# Swapping side chains on a nanobody against a bacterial protein

The target is a nucleotidyltransferase domain-containing protein from *Eisenbergiella tayi*.

Target sequence, possibly a single domain: MQELLLTDEIVDRIKVEAIDLVKDIMGVNLVQVILYGSCARGDFTDDSDIDIALLINCDRMEAKKYEDGLASAATELAMKYFAIVNFVSPL

Starting nanobody, numbered sequentially along the chain: QVQLQESGGGLVQAGGSLRLSCAASGSTSSINAMGWYRQAPGKLRELVAAIASNGATAYADSVKGRFTISRDNAKNTVYLQMNSLKAEDTAVYYCNALVVIRGRRFSYWGQGTQVTVSS

The structures and binding effects described here were all computed, not measured.

## 1. A33V, A56Y and L98G

The nanobody's A33 touched target M79, its A56 touched target A71, and its L98 lay against target A78, M79 and F82. Predicted binding was weaker. V33 added target F82 and Y56 kept A71, but G98 only grazed F82. Removing leucine probably left a hydrophobic gap, so the starting design stayed.

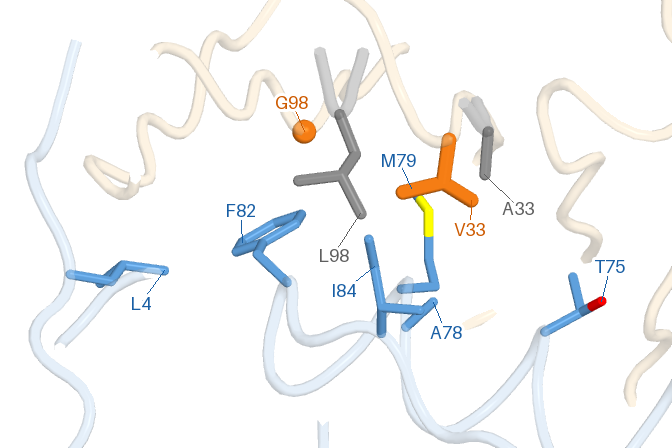
L98G and A33V near target A78, M79 and F82, with old side chains gray, new ones orange and target residues blue. The close-ups each come from a single predicted structure, whose polar contacts are dashed; the text follows the consensus of the predictions, so the two can differ.

## 2. R105L and F106V

In CDR3, R105 hydrogen-bonded to the target backbone at L4, D46 and F82, while F106 rested on target M1 and E3. The predicted loss was large, and no reliable pose emerged. Leucine's side chain cannot donate hydrogen bonds, which may have mattered.

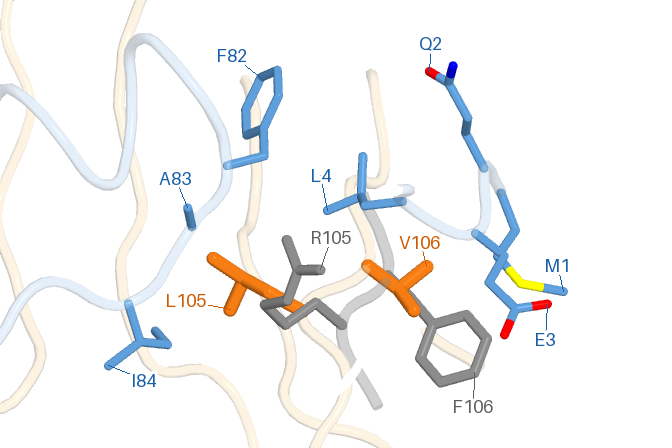
R105L and F106V laid onto the earlier pose, near target M1, E3, L4 and F82.

## 3. N54G and V100I

N54 had no lasting target contact, and V100 touched target I84. The modelled interaction got much weaker. I100 still met I84, but the nanobody's Y37, L98 and R104 each lost packing, perhaps because the extra bulk shifted CDR3.

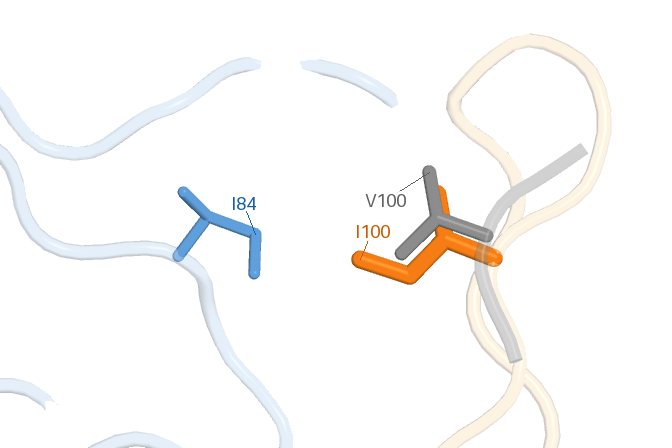
V100I beside target I84.

## 4. M34I

M34, in CDR1, only brushed target M79. This swap was predicted to improve binding, making it the best design so far. I34 brushed M79 too, so the contacts don't explain the gain. This position usually faces the nanobody's core, where isoleucine might steady the loop.

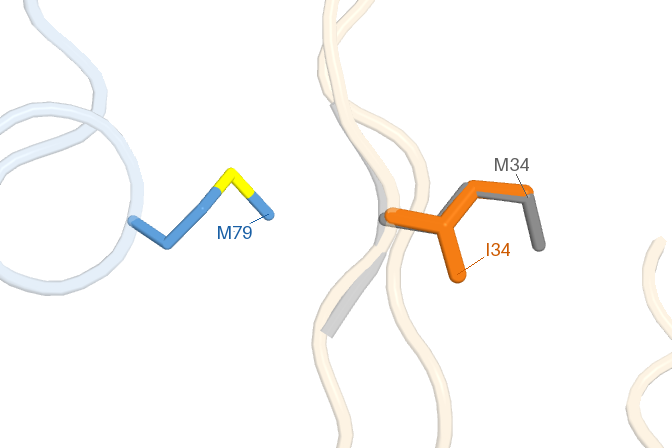
M34I near target M79.

## 5. S30G

S30, also in CDR1, made no steady contact with the target. Predicted binding was essentially unchanged, and the swap was not kept. Glycine stayed clear of the target as well.

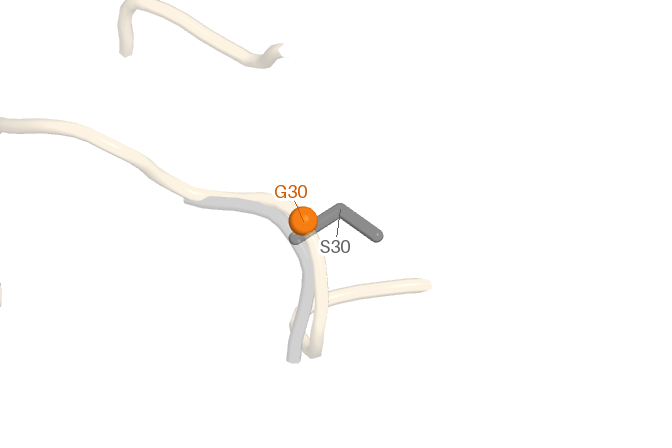
S30G, with no target residue close enough to draw.

## 6. I51F, N96L and R105G

I51 grazed target T75 and N96 touched target F82. R105 lay against target L4, A83 and I84 and bonded to the backbone of D46 and F82. The mutant was predicted to bind far more weakly. F51 lost contact, L96 added target M79, and G105 made only a backbone bond to target L4. Losing the long hydrogen-bond donor plausibly contributed.

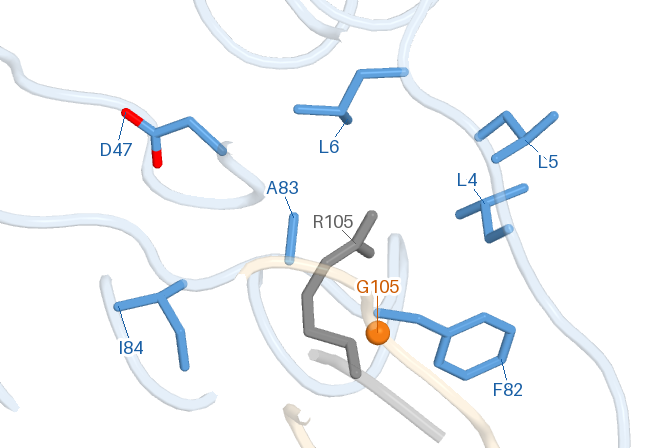
R105G near target L4, F82, A83 and I84.

## 7. A50T, I51N and L98W

A50 and L98 both touched target M79, with L98 also covering A78 and F82, while I51 skimmed target T75. These swaps were predicted to impair binding severely, leaving no convincing pose. Threonine and tryptophan may have crowded M79, or asparagine may have unsettled the nanobody's core.

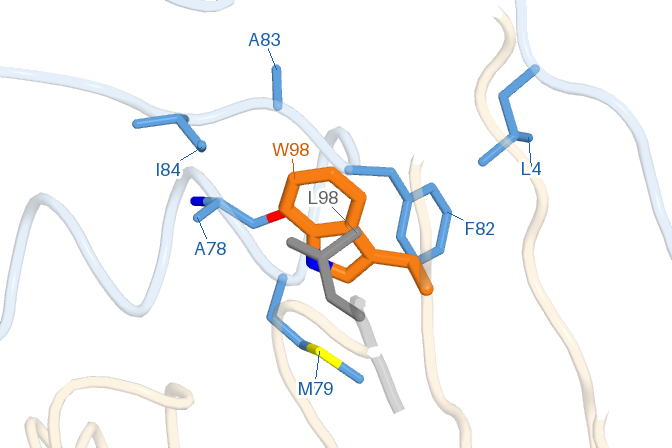
L98W near target A78, M79 and F82.

## 8. A52L, N96I and V100F

A52, N96 and V100 met target T75, F82 and I84, respectively. Predicted binding was much weaker. Each replacement kept its partner, but the nanobody's A33 and Y37 came off target M79, and Y37 off F82. The larger side chains probably propped the surfaces apart.

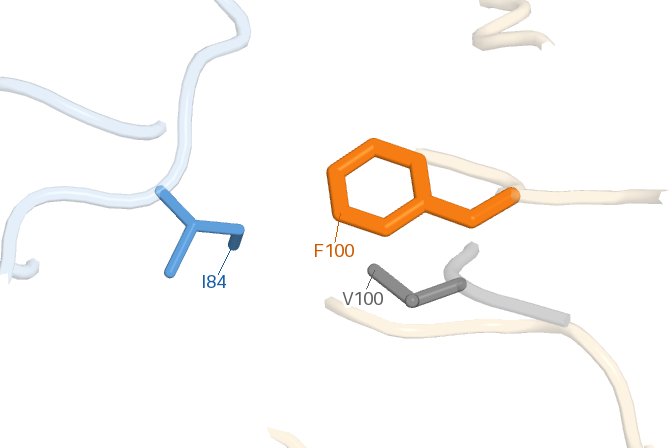
V100F beside target I84.

## 9. N54G

N54, in CDR2, still had no steady partner on the target. Swapping it alone made no real difference to predicted binding, and it was not carried forward. G54 made no steady contact either. This points to V100I as the trouble in mutant 3, although that mutant lacked M34I.

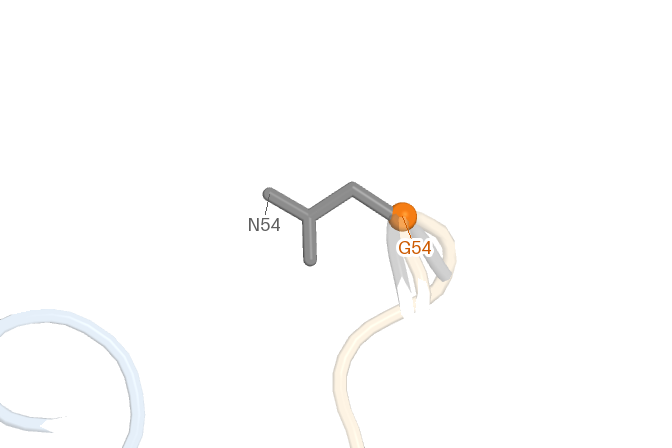
N54G, with no target residue within drawing range.

## 10. N32R and R105K

N32 barely reached target I84. R105 touched target L4, A83 and I84 and bonded to the backbone of D46 and F82. The modelled interaction got stronger, and both swaps joined M34I in the best design so far.

R32 now leaned on target I84. K105 gave up arginine's packing but kept the bonds to D46 and F82, and it added packing and a hydrogen bond with target D47. Lysine's positive charge likely suits this acidic loop, though either swap could account for the gain.

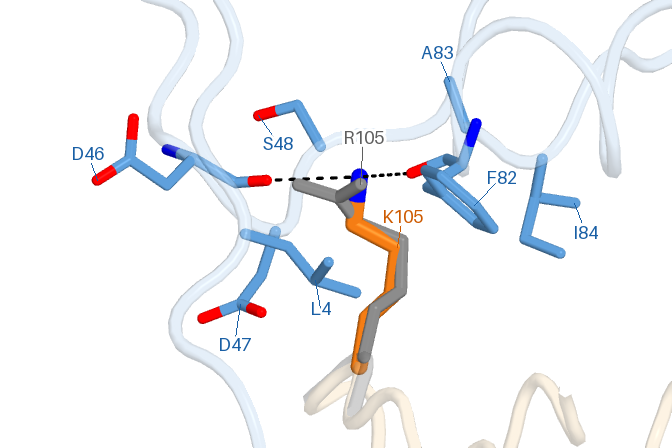
R105K among target D46, D47, F82 and I84.

## 11. A56V, L98P and K105L

A56 touched target A71, L98 covered target A78, M79 and F82, and K105 engaged target D46, D47 and F82. The result was a steep predicted loss with no dependable pose. Proline could have distorted CDR3, and leucine again removed the side-chain donor at 105.

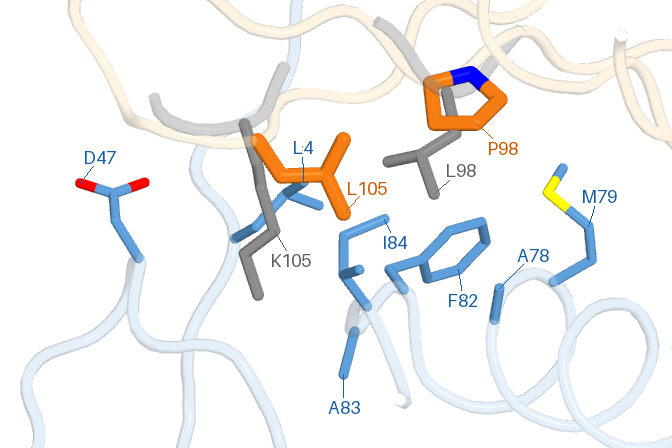
K105L and L98P laid onto the earlier pose, near target D47, M79 and F82.

## 12. R32N, L98D and Y108A

R32 rested on target I84, L98 on target A78, M79 and F82, and Y108 on target M1. Predicted binding was far weaker, and the complex had no trustworthy pose. Earlier designs tolerated N32, so a likelier cause was aspartate's charge against a hydrophobic patch, though Y108A may have contributed.

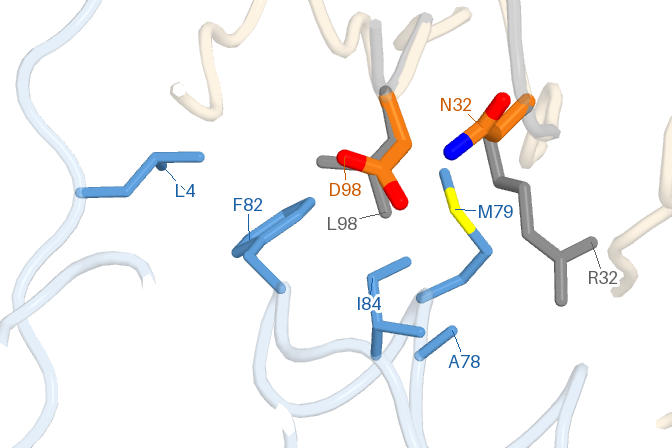
L98D and R32N laid onto the earlier pose, near target M79, F82 and I84.

## 13. N54G, F106Y and Y108F

N54 now grazed target A71, while F106 and Y108 both lay on target M1. This mutant was predicted to bind more tightly and became the best design so far, carrying all three swaps.

The new residues did little directly, with Y106 just brushing target L4. However, the nanobody's S107 traded its backbone bond with target Q2 for a hydrogen bond to target E3, which W109 also bonded. A better seating of the target's N-terminus may explain the gain.

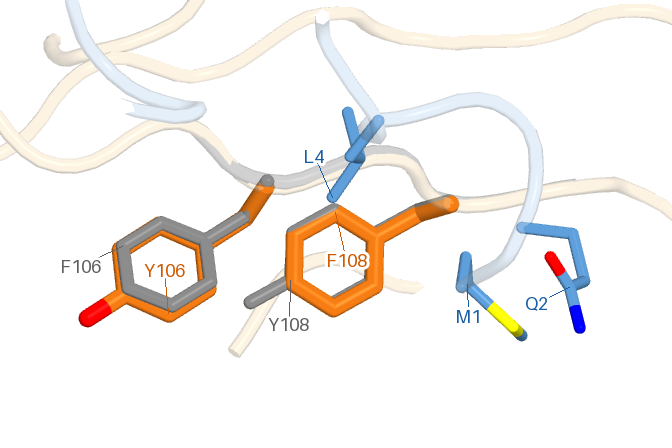
F106Y and Y108F near target M1, Q2 and L4.

## 14. G35L, R104L and S107L

G35 skimmed target M79, R104 formed a salt bridge with target D47, and S107 hydrogen-bonded to target E3. The modelled interaction got far weaker, with no credible pose. Leucines cannot replace those polar contacts, and L35 may also have crowded M79.

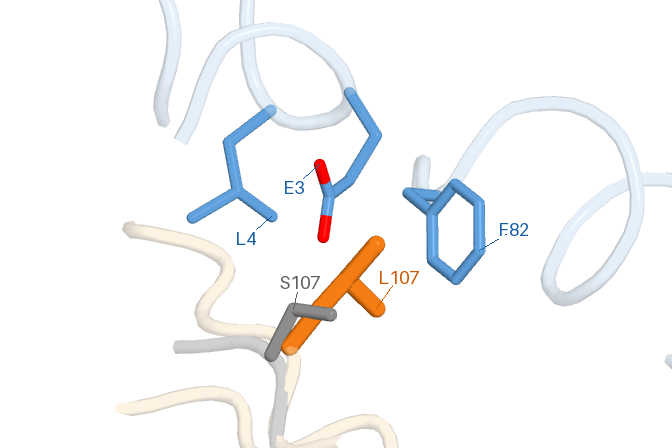
S107L laid onto the earlier pose, near target E3, L4 and F82.

## 15. R32K, R104S and Y106V

R32 touched target I84, R104 paired with target D47, and Y106 brushed target L4. Together the swaps were predicted to impair binding. K32 barely reached I84, and S104 offered D47 a hydrogen bond in place of the salt bridge. V106 met target M1, while the nanobody's S107 and W109 lost their bonds to target E3. A looser hold on both acidic residues probably cost binding.

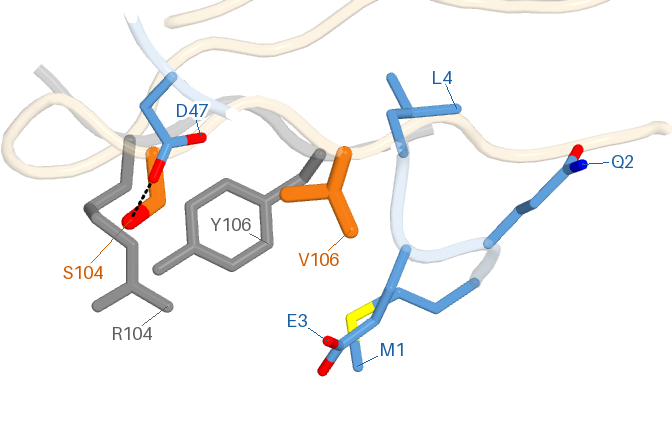
Y106V and R104S near target M1, E3, L4 and D47.

## 16. A52K

A52 sat against T75 on the target's helix. This single swap brought a large predicted loss, and no pose could be trusted. There was probably too little room for a long, charged side chain, in keeping with the suspected crowding by leucine in mutant 8.

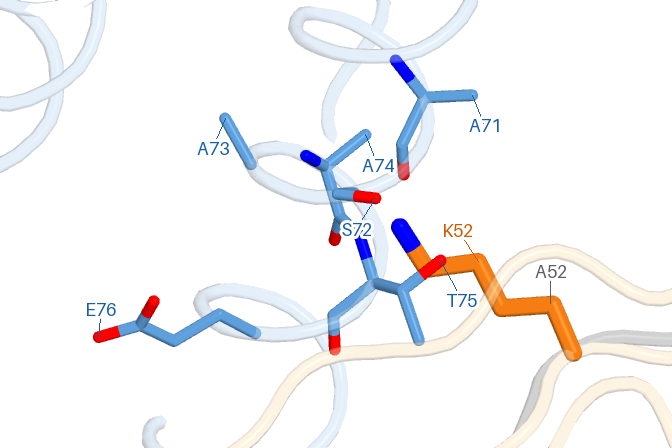
A52K laid onto the earlier pose, near target A71, S72, T75 and E76.

## 17. A56I

A56 touched A71 on the same target helix. The mutant was predicted to bind more weakly and was dropped. I56 reached target D68, A71 and S72, but the nanobody's A52 left target T75, V100 left I84, and S107 lost its bond to E3. Local bulk seems to have tilted the whole interface.

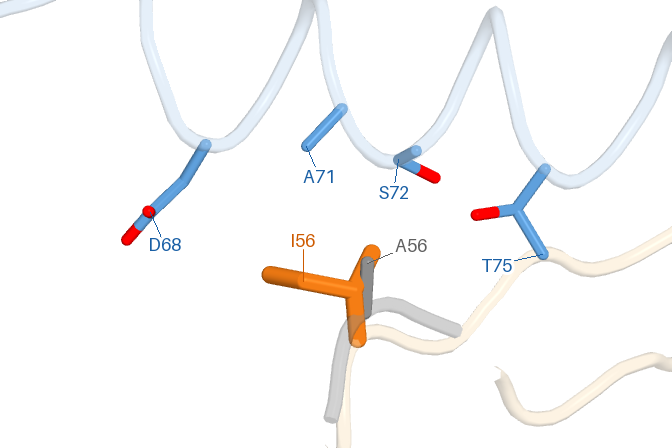
A56I near target D68, A71, S72 and T75.

## What this target wants

The best design overall was mutant 13, with far stronger predicted binding than the start and a confidently modelled interface. It carried N32R, M34I, N54G, R105K, F106Y and Y108F.

Final sequence: QVQLQESGGGLVQAGGSLRLSCAASGSTSSIRAIGWYRQAPGKLRELVAAIASGGATAYADSVKGRFTISRDNAKNTVYLQMNSLKAEDTAVYYCNALVVIRGRKYSFWGQGTQVTVSS

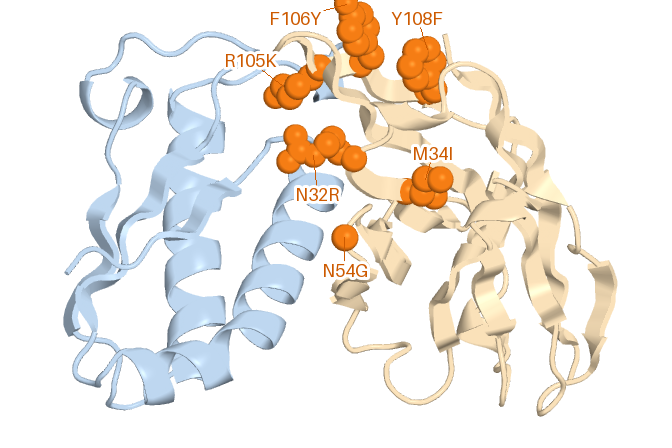
The final complex, with the target pale blue, the nanobody pale orange and the changed side chains as orange spheres.

The predictions favor a snug cover over target M79 and F82, supplied by the nanobody's A33, Y37, L47, A50, N96, L98 and W109. Every mutant that replaced L98 fared worse, though each carried other swaps. Beside this patch, target I84 appears suited to the nanobody's compact V100 and long R32.

Along the target helix from A71 to E76, the models favor small residues, especially alanine at nanobody positions 52 and 56. Around target D46 and D47, they favor positive hydrogen-bond donors such as R104 and K105, while target E3 is served by the polar groups of S107 and W109. They also favor isoleucine at 34, for reasons the contacts leave open.

The predictions argue against extra bulk at nanobody positions 52, 56 and 100, a charge or gap at 98, and hydrophobic replacements at 104, 105 and 107.